# Antibody Fv design against RHINO (melanogaster subgroup)

Target sequence: GSTKPFGVNRGLDLDKILHCYQMNDDLFMFVTWKGCSSIDAVHINDIKEAYPLQIIKYFESLRIIVPKGSGSGSGSGS

Starting Fv, with VH and VL each numbered sequentially: VH: DVQLQESGPGLVKPSQSLSLTCSVTGYSITSGDYWSWIRQFPGNKLEWMGYISYKGKTNFNPSLKSRFSITRDTSKNQFFLKLNSVTTEDTATYYCTRLDIRRYLIYFWGQGTSVTVSS VL: DIQLTQTTSSLSASLGDRVTISCRASQDIEYLVNWYQQKPDGTVKLLIYYMQNLQSGVPSRFTASGSGRDYSLAISNLEQEDIATYFCQQSVQEPPTFGGGTKLEIK

Here is the predicted structure of the unmutated complex.
């Protein structure tokens, strides 16, 4: 057979995480690979053991939105 | 060898409910992938309607809101659509499809079944 | 929702020709575009996914190009079996959406 490899089966090092997309419980990452111009959609479970730091850096690069209304939460207890 | 086959009525009256079945052979719908419905209106427009995952979780196109649901019968390896309160604007060819979860890719379509909504 | 526009609704070409089918998105879809072929009998199959991945069994005369909002499918050396309607589809966000289709006829 001659099935073209994709995702982690390319045997290449992860280059960039472009987007993250969630379908219910499944989280997909669109990624590029070093030495390859292709974009793959990979499930996070396929890359989180090998590339945890790159995944962390991707999420850190997202803008943190400070919640409004974090003022007095001390209304009455109870 | 995996096959998807749509079945159901070809004609439904306005205000009634449309029910369609997708029968899957060659692969268990609980083993993987997402199982979805796409319809094609006269004039070629395609509309993604929603999916049910291998775990039974659902997500629907907001345009269909509360009219639409997808269920399944895992013992028969089938999944179903139900569309309530149909109008003539729901006349379409309905396809069931398979999404490859490892590629996040709709890669296999059933043959399609034509449904006309007419009084 | 992301709207995909295929401004050419039908094309006529000769055997052996090269044709190009265009798809313009309402926003940047970052190469996350797929192409489908629908034969006259209604059968639909995937041709190319994520720009550069040719689905197994699809001839290499099908190619895709583009960036940003503008994408194209090219078919070289047209054959009789290429009579079909071609749709683009985006995978950037839910709901996945499709272009309106381009019908190819061989004269």
């Amino acid at each position: 057979g001659s099935t073209k490899p994709f995702g982690v089966n390319r045997g290449l090092d992860l280059d960039k995480i472009l987007h993250c997309y969630q379908m219910n419980d499944d989280l997909f990452m669109f990624v590029t690979w070093k030495g390859c111009s292709s974009i793959d959609a990979v499930h996070i479970n396929d890359i989180k053991e090998a590339y945890p730091l790159q995944i962390i850096k991707y999420f850190e690069s997202l803008r943190i939105i400070v919640p409004k209304g974090s003022g007095s939460g001390s209304g009455s207890g109870s | 060898d995996v096959q998807l086959q749509e079945s159901g009525p070809g004609l439904v009256k306005p205000s009634q409910s449309l029910s369609l079945t997708c029968s899957v052979t060659g692969y268990s719908i609980t083993s993987g992938d997402y199982w979805s419905w796409i319809r094609q209106f006269p004039g070629n427009k395609l509309e993604w309607m929603g999916y049910i995952s291998y775990k039974g979780k659902t997500n629907f196109n907001p345009s269909l809101k509360s009219r639409f649901s997808i269920t399944r019968d895992t013992s028969k390896n089938q999944f179903f659509l139900k569309l309530n309160s149909v109008t003539t604007e729901d006349t379409a060819t309905y396809y069931c499809t398979r999404l490859d979860i490892r590629r996040y890719l709709i890669y296999f379509w059933g043959q399609g079944t034509s449904v006309t909504v007419s009084s | 929702d992301i709207q995909l526009t295929q401004t050419t609704s039908s094309l006529s070409a000769s055997l052996g020709d090269r044709v190009t089918i265009s798809c313009r998105a309402s926003q940047d879809i970052e190469y996350l575009v797929n192409w489908y072929q629908q034969k006259p009998d209604g059968t639909v199959k995937l041709l190319i996914y994520y720009m550069q991945n040719l689905q197994s069994g699809v001839p290499s005369r099908f190619t895709a190009s583009g960036s940003g909002r503008d994408y194209s499918l090219a078919i070289s050396n047209l054959e009789q079996e290429d009579i079909a309607t071609y749709f683009c589809q985006q995978s950037v966000q839910e709901p996945p959406t499709f272009g309106g289709g381009t019908k190819l006829e061989i004269k």

All structures and binding effects described here are computed predictions, and none has been measured.

## The M23–D26 turn and the neighboring strand

Trial 1 makes VH Y34W+Y51R in the starting design. VH Y34 lies against target M23 and D26, hydrogen bonding to D26 and the M23 backbone, while VH Y51 touches target M23 and hydrogen bonds to N24. The pair is predicted to destabilize the complex. No reliable pose emerges, but losing both tyrosine hydroxyls and adding bulk may spoil the fit around this turn.

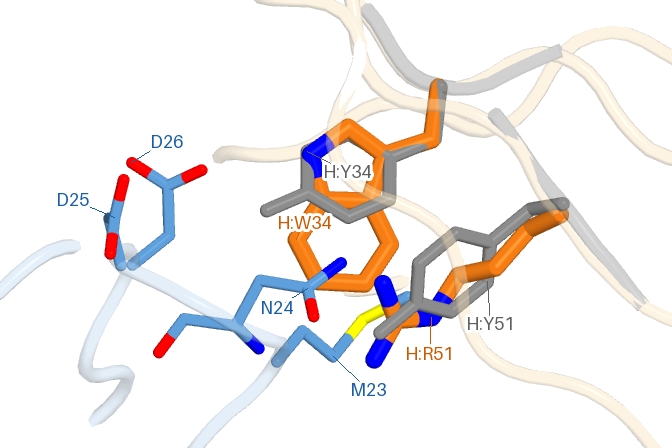
VH Y34W+Y51R laid onto the earlier pose near target M23–D26, with old side chains gray, new ones orange and target residues blue. Each close-up shows one of several predicted models, with close polar atoms joined by dashes; the text goes by what most predictions agree on, which may be fewer bonds.

Trial 2 is VL E30D+Y31H, in CDR-L1. VL E30 hydrogen bonds to target H19, and VL Y31 rests on target I39. Both mutations are predicted to be tolerated, without a gain, and the starting design remains the running best. The shorter acid still reaches H19 and the histidine still meets I39, which probably explains why little changes.

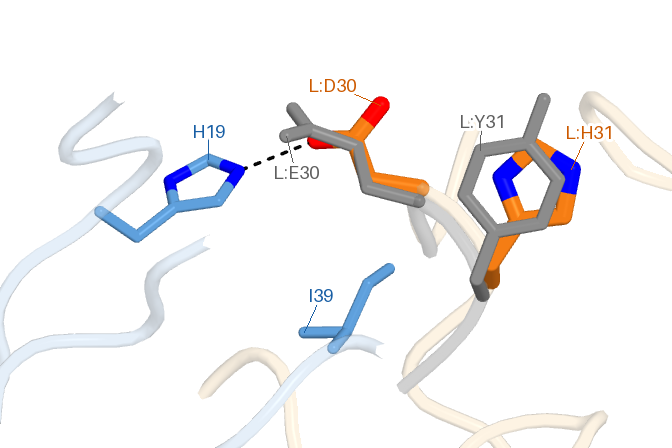
VL E30D+Y31H beside target H19 and I39.

Trial 3, VH Y51I+I101Q, replaces the tyrosine at target M23 and N24 and a CDR-H3 isoleucine touching target D26, F28 and H43. The variant comes out behind in the prediction. Its placement is uncertain; isoleucine cannot make the bond to N24, and glutamine may be a poor neighbor for F28.

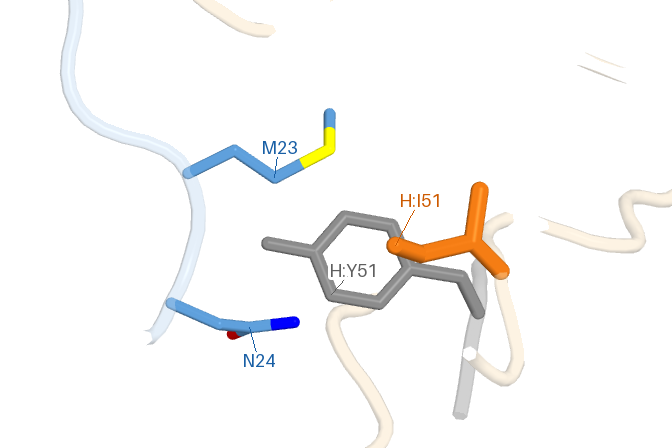
VH Y51I near target M23 and N24.

In trial 4, VL Y31K+E94Q changes the ring on target I39 and a CDR-L3 glutamate that touches and hydrogen bonds to target Y21. This is expected to enhance affinity, and it becomes the running best. The lysine keeps the I39 contact, and the glutamine stays against Y21 without the hydrogen bonds. Elsewhere, VH Y34 bonds to target N24 and VH Y54 to D26, while VH K57 loses its salt bridge to D25. A more positive binder may suit the target's acidic residues, though neither mutation is tested alone.

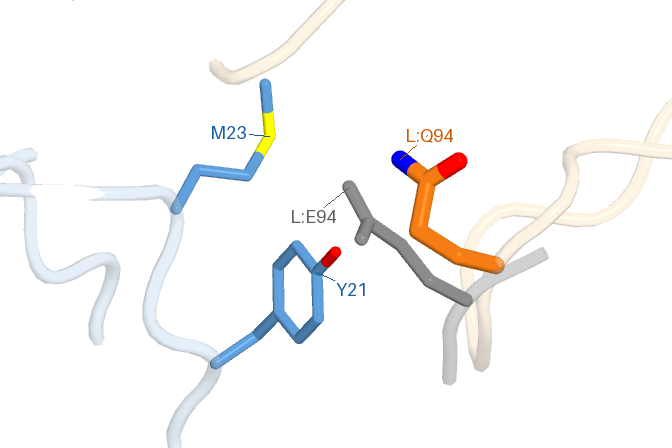
VL E94Q with target Y21 and M23.

## The VL loops around H19 and F30

Trial 5 introduces VL S91M+P96V in CDR-L3. VL S91 only grazes target F30, and VL P96 has no lasting contact with the target. Predicted affinity is essentially unchanged, so the pair is not kept. Neither new side chain engages the target steadily, consistent with positions that contribute little directly in this pose.

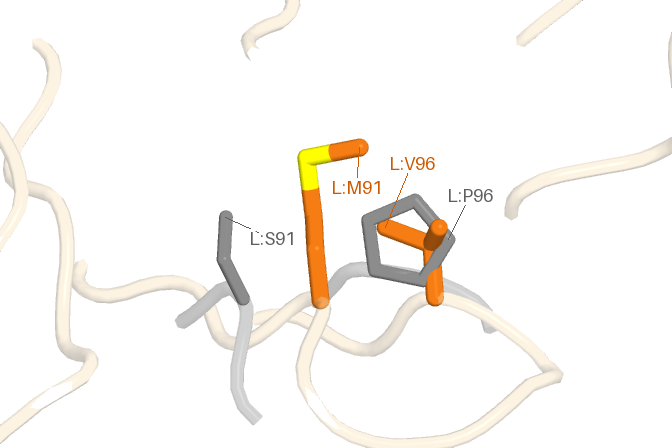
VL S91M+P96V, with no target residue close enough to draw.

Trial 6 tries the same methionine in VL L32I+S91M. VL L32 sits against target H19 and F30, and VL S91 is at the fringe of F30. The prediction puts this variant ahead, making it the running best. The isoleucine keeps both partners and the methionine only brushes F30, while VL Y50 gains contact with target I39 and VL Q94 bonds to the Q22 backbone. Trial 5 hints that isoleucine's branched shape matters more than the methionine, but VL P96V clouds that comparison.

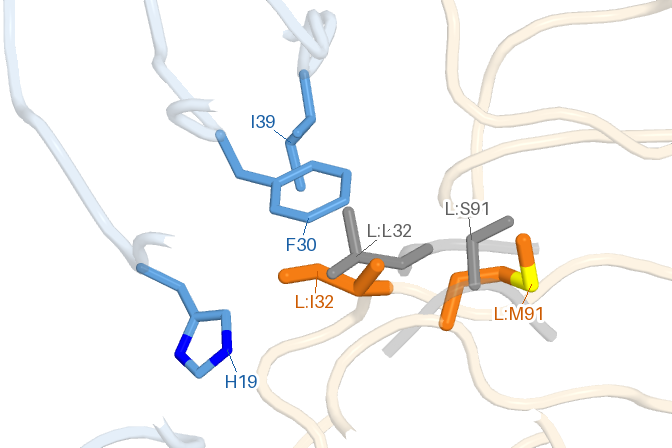
VL L32I+S91M with target H19, F30 and I39.

Trial 7 is VL Y50E+V92P. The CDR-L2 tyrosine covers target F30, I39 and A41, and VL V92 touches target H19 and hydrogen bonds to it through its backbone. The pair is predicted to be severely damaging. The model cannot place it reliably. Plausibly, glutamate is ill suited to a nonpolar patch, and proline, being rigid and without an amide hydrogen, disrupts the backbone bond.

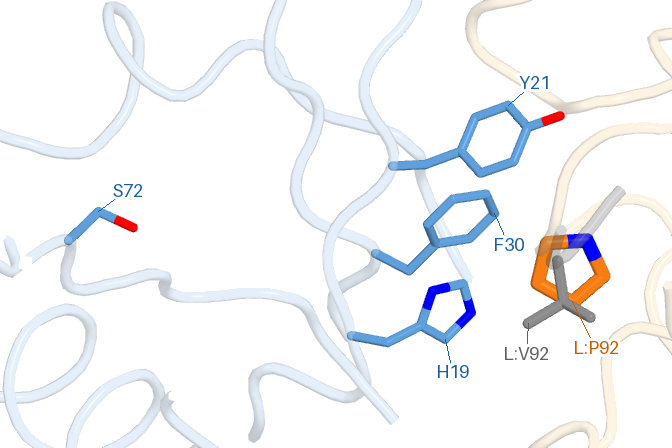
VL V92P near target H19, Y21 and F30.

## The D26 side and the S37–I39 loop

Trial 8, VH Y34T+R102G, alters the tyrosine bonded to target D26 and the M23 backbone, and an arginine in marginal contact with target D46. A large reduction in affinity is expected. The threonine still touches M23 but makes neither hydrogen bond, and VH Y54 also loses its bond to D26. The glycine only skims target F6 and A41. Lost bonding at the turn is a likely cause, although glycine may also loosen CDR-H3.

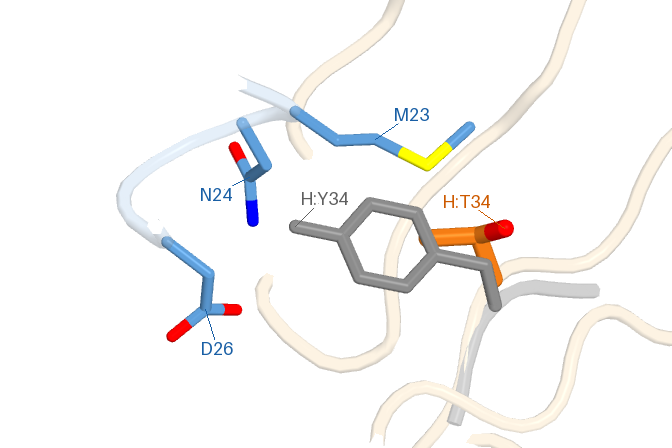
VH Y34T at target M23, N24 and D26.

Trial 9 combines VH Y54E+VL Y50Q. VH Y54 leans on target D26 and hydrogen bonds to it, while VL Y50 spans target F30, I39 and A41. This is predicted to destabilize the complex greatly, and no dependable pose is found. Glutamate would likely repel D26, and glutamine offers the nonpolar patch no broad ring.

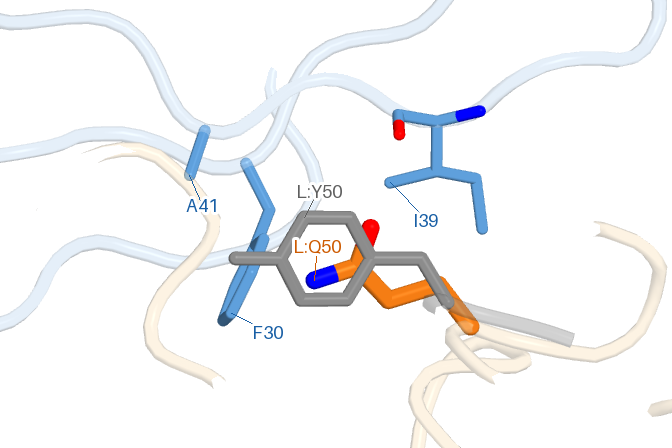
VL Y50Q over target F30, I39 and A41.

In trial 10, VH R103M+VL Q52E replaces an arginine lying on target F6 and a glutamine against target S37. The variant falls behind in the prediction. Methionine keeps the F6 contact and glutamate hydrogen bonds to S37 and S38, but VL Y50 comes away from F30 and I39. The new bonds may not repay that loss, and both mutations make the binder more negative.

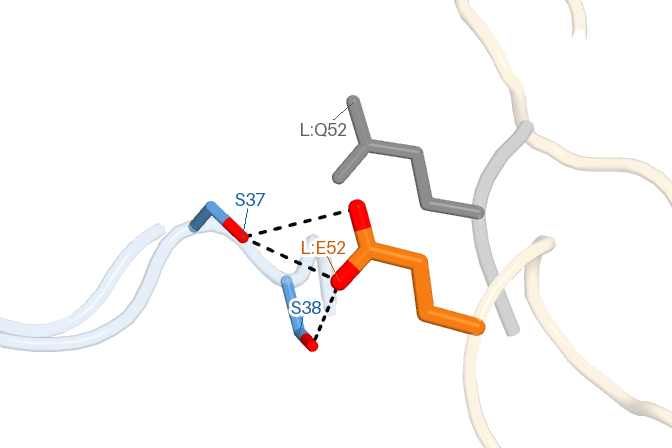
VL Q52E beside target S37 and S38.

## The edges at N24, H19 and I39

Trial 11 is VH Y51N+VL V92G. The tyrosine contacts target M23 and hydrogen bonds to N24; the valine touches target H19 and bonds to it through the backbone. The pair is predicted to be tolerated but brings no advantage and is not kept. Glycine preserves the backbone bond, suggesting that the valine side chain is dispensable. Asparagine hardly reaches M23, but VH Y34 and VH N59 now bond to N24, perhaps compensating.

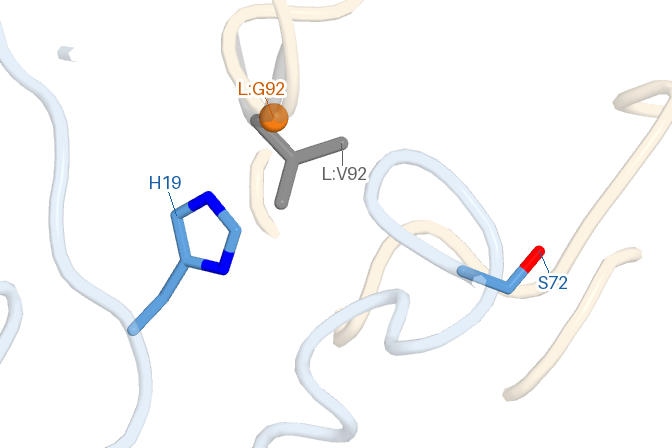
VL V92G near target H19 and S72.

Trial 12 makes VL I32M+N53Q, changing the isoleucine on target H19 and F30 and an asparagine bonded to the target I39 backbone. These mutations are expected to reduce affinity. Both sets of contacts survive and the glutamine adds target S38, though VL Q94 loses its bond to the Q22 backbone. The contacts explain little here; longer, more flexible side chains may cost more to hold in place.

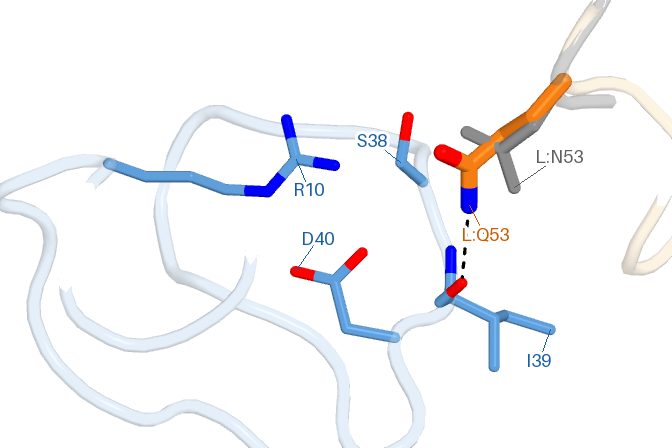
VL N53Q among target R10, S38, I39 and D40.

Trial 13, VL E30Y+I32L, replaces a glutamate now only loosely touching target L18, H19 and I39, and reverts the isoleucine on H19 and F30. It comes out far behind in the prediction, with no trustworthy pose. Leucine was already accommodated in earlier designs, so crowding by the tyrosine may account for much of the drop.

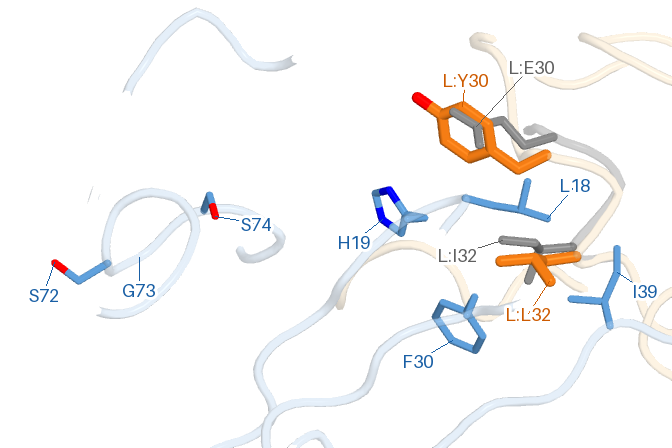
VL E30Y+I32L near target L18, H19, F30 and I39.

## The VH loops around M23 and F28

Trial 14 pairs VH L99P+VL Q93E. The leucine, at the base of CDR-H3, touches target M23, and the glutamine lightly contacts target Y21. The combination is predicted to be advantageous and becomes the running best. Proline makes no steady target contact, and glutamate remains peripheral. However, VH Y104 gains target F28 and A41, and VH Y51 bonds to the N24 backbone. Proline may hold CDR-H3 in a favorable shape, though its effect is not isolated.

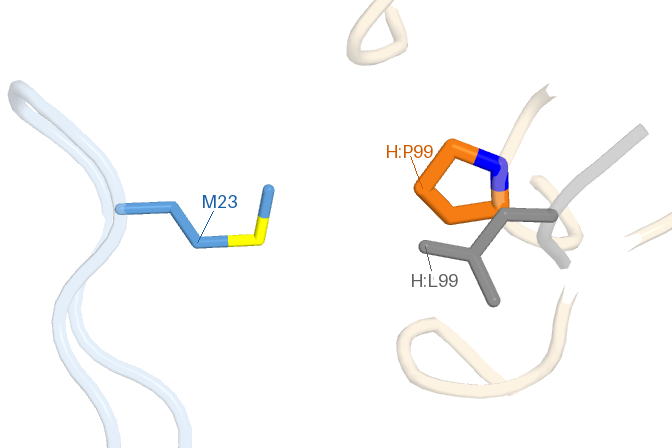
VH L99P near target M23.

Trial 15 is VH Y54T+L105R. VH Y54 hydrogen bonds to target D26, and VH L105 nestles among target Y21, F28 and F30. The prediction is for severe damage, and the pose is unresolved. Arginine would probably bury a charge in the aromatic cluster, while threonine is likely too short to reach D26.

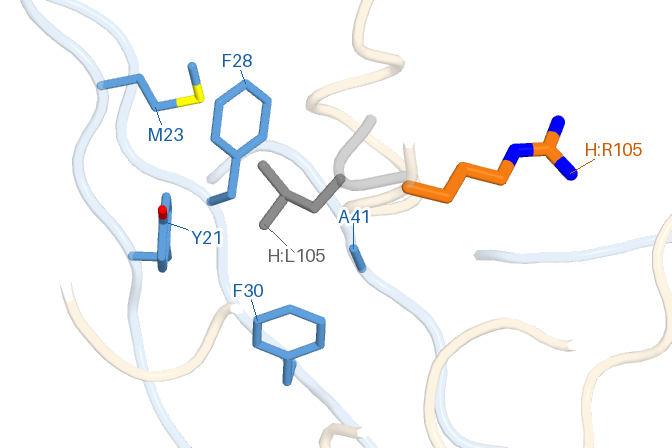
VH L105R laid onto the earlier pose, with target Y21, M23, F28 and F30.

In trial 16, VH Y51L+K55T changes the tyrosine touching target M23 and bonded to the N24 backbone, and a lysine that forms a salt bridge with target D25. Affinity is expected to fall sharply. Leucine retains only M23, threonine loses touch with the target, and VH Y104 leaves target A41, V42 and H43. Trial 11 also lost these VH Y51 and K55 interactions with N24 and D25 at little cost, so the difference may lie in the lack of replacement bonds or in the CDR-H3 shift.

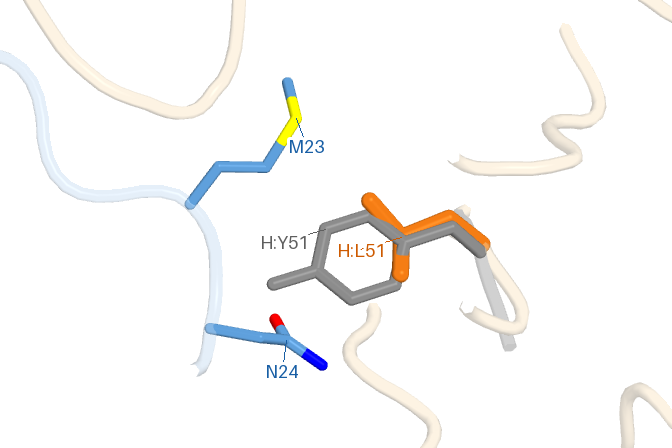
VH Y51L beside target M23 and N24.

Trial 17 makes VH Y34L+VL M91L. VH Y34 contacts target M23, N24 and D26, with its hydrogen bonds to D26 and the M23 backbone, and VL M91 now lies against target Y21. The pair is predicted to destabilize the complex substantially. The VL leucine keeps Y21, but the VH leucine holds only M23, and the salt bridge from VH K55 to D25 disappears. As with threonine, the missing tyrosine hydrogen bonds are the likeliest cause.

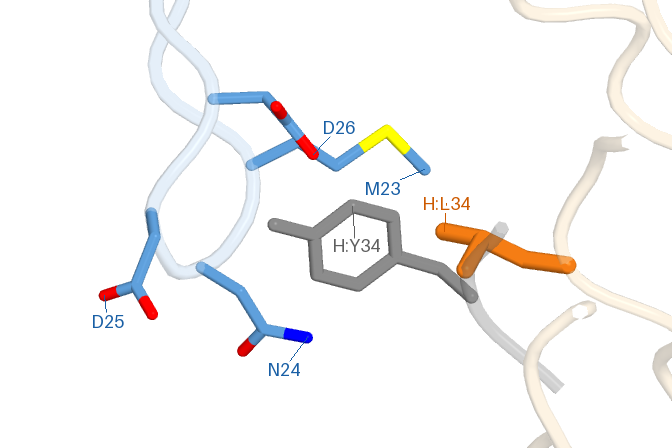
VH Y34L at target M23, N24, D25 and D26.

## The whole interface

The best design overall comes from trial 14 and carries VH L99P and VL Y31K+L32I+S91M+Q93E+E94Q. It is far ahead of the start in the prediction, and its interface is modelled with moderate confidence.

Final Fv: VH: DVQLQESGPGLVKPSQSLSLTCSVTGYSITSGDYWSWIRQFPGNKLEWMGYISYKGKTNFNPSLKSRFSITRDTSKNQFFLKLNSVTTEDTATYYCTRPDIRRYLIYFWGQGTSVTVSS VL: DIQLTQTTSSLSASLGDRVTISCRASQDIEKIVNWYQQKPDGTVKLLIYYMQNLQSGVPSRFTASGSGRDYSLAISNLEQEDIATYFCQQMVEQPPTFGGGTKLEIK

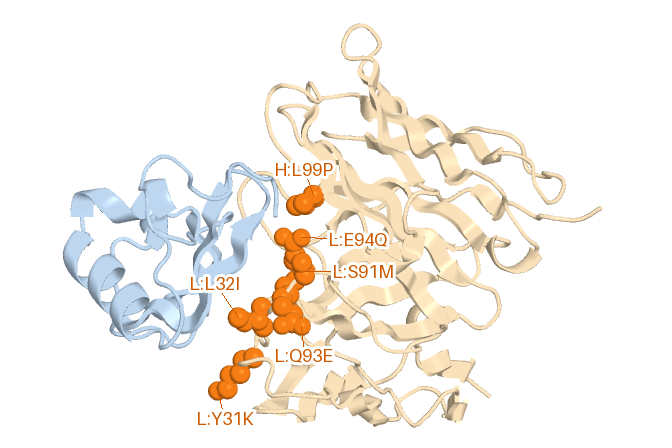
The final complex, with the target pale blue, the binder pale orange and side chains that differ from the start as orange spheres.

## What RHINO wants from a binder

At the target's M23–D26 turn, the predictions favor tyrosines that both cover the surface and hydrogen bond, especially VH Y34 and Y54, with VH K55 and K57 facing D25. VH Y51 appears replaceable when other residues bond to N24.

Over the target's aromatic strands, they favor nonpolar cover: VH L105 on Y21, F28 and F30, VH Y104 on F28 and A41, VL I32 on H19 and F30, and VL Y50 across F30, I39 and A41. Around these, they favor keeping the VL V92 backbone bond to H19 and the VL N53 bond to the I39 backbone, with proline at VH 99 as a possible support for CDR-H3.

The predictions disfavor removing the hydroxyl at VH 34, placing an acid next to target D26, and putting polar or charged side chains at VL 50 or VH 105. Proline at VL 92 and a bulky ring at VL 30 also look unfavorable. Because every mutation is tested in a pair, these preferences are inferences, firmest where different substitutions at one position agree.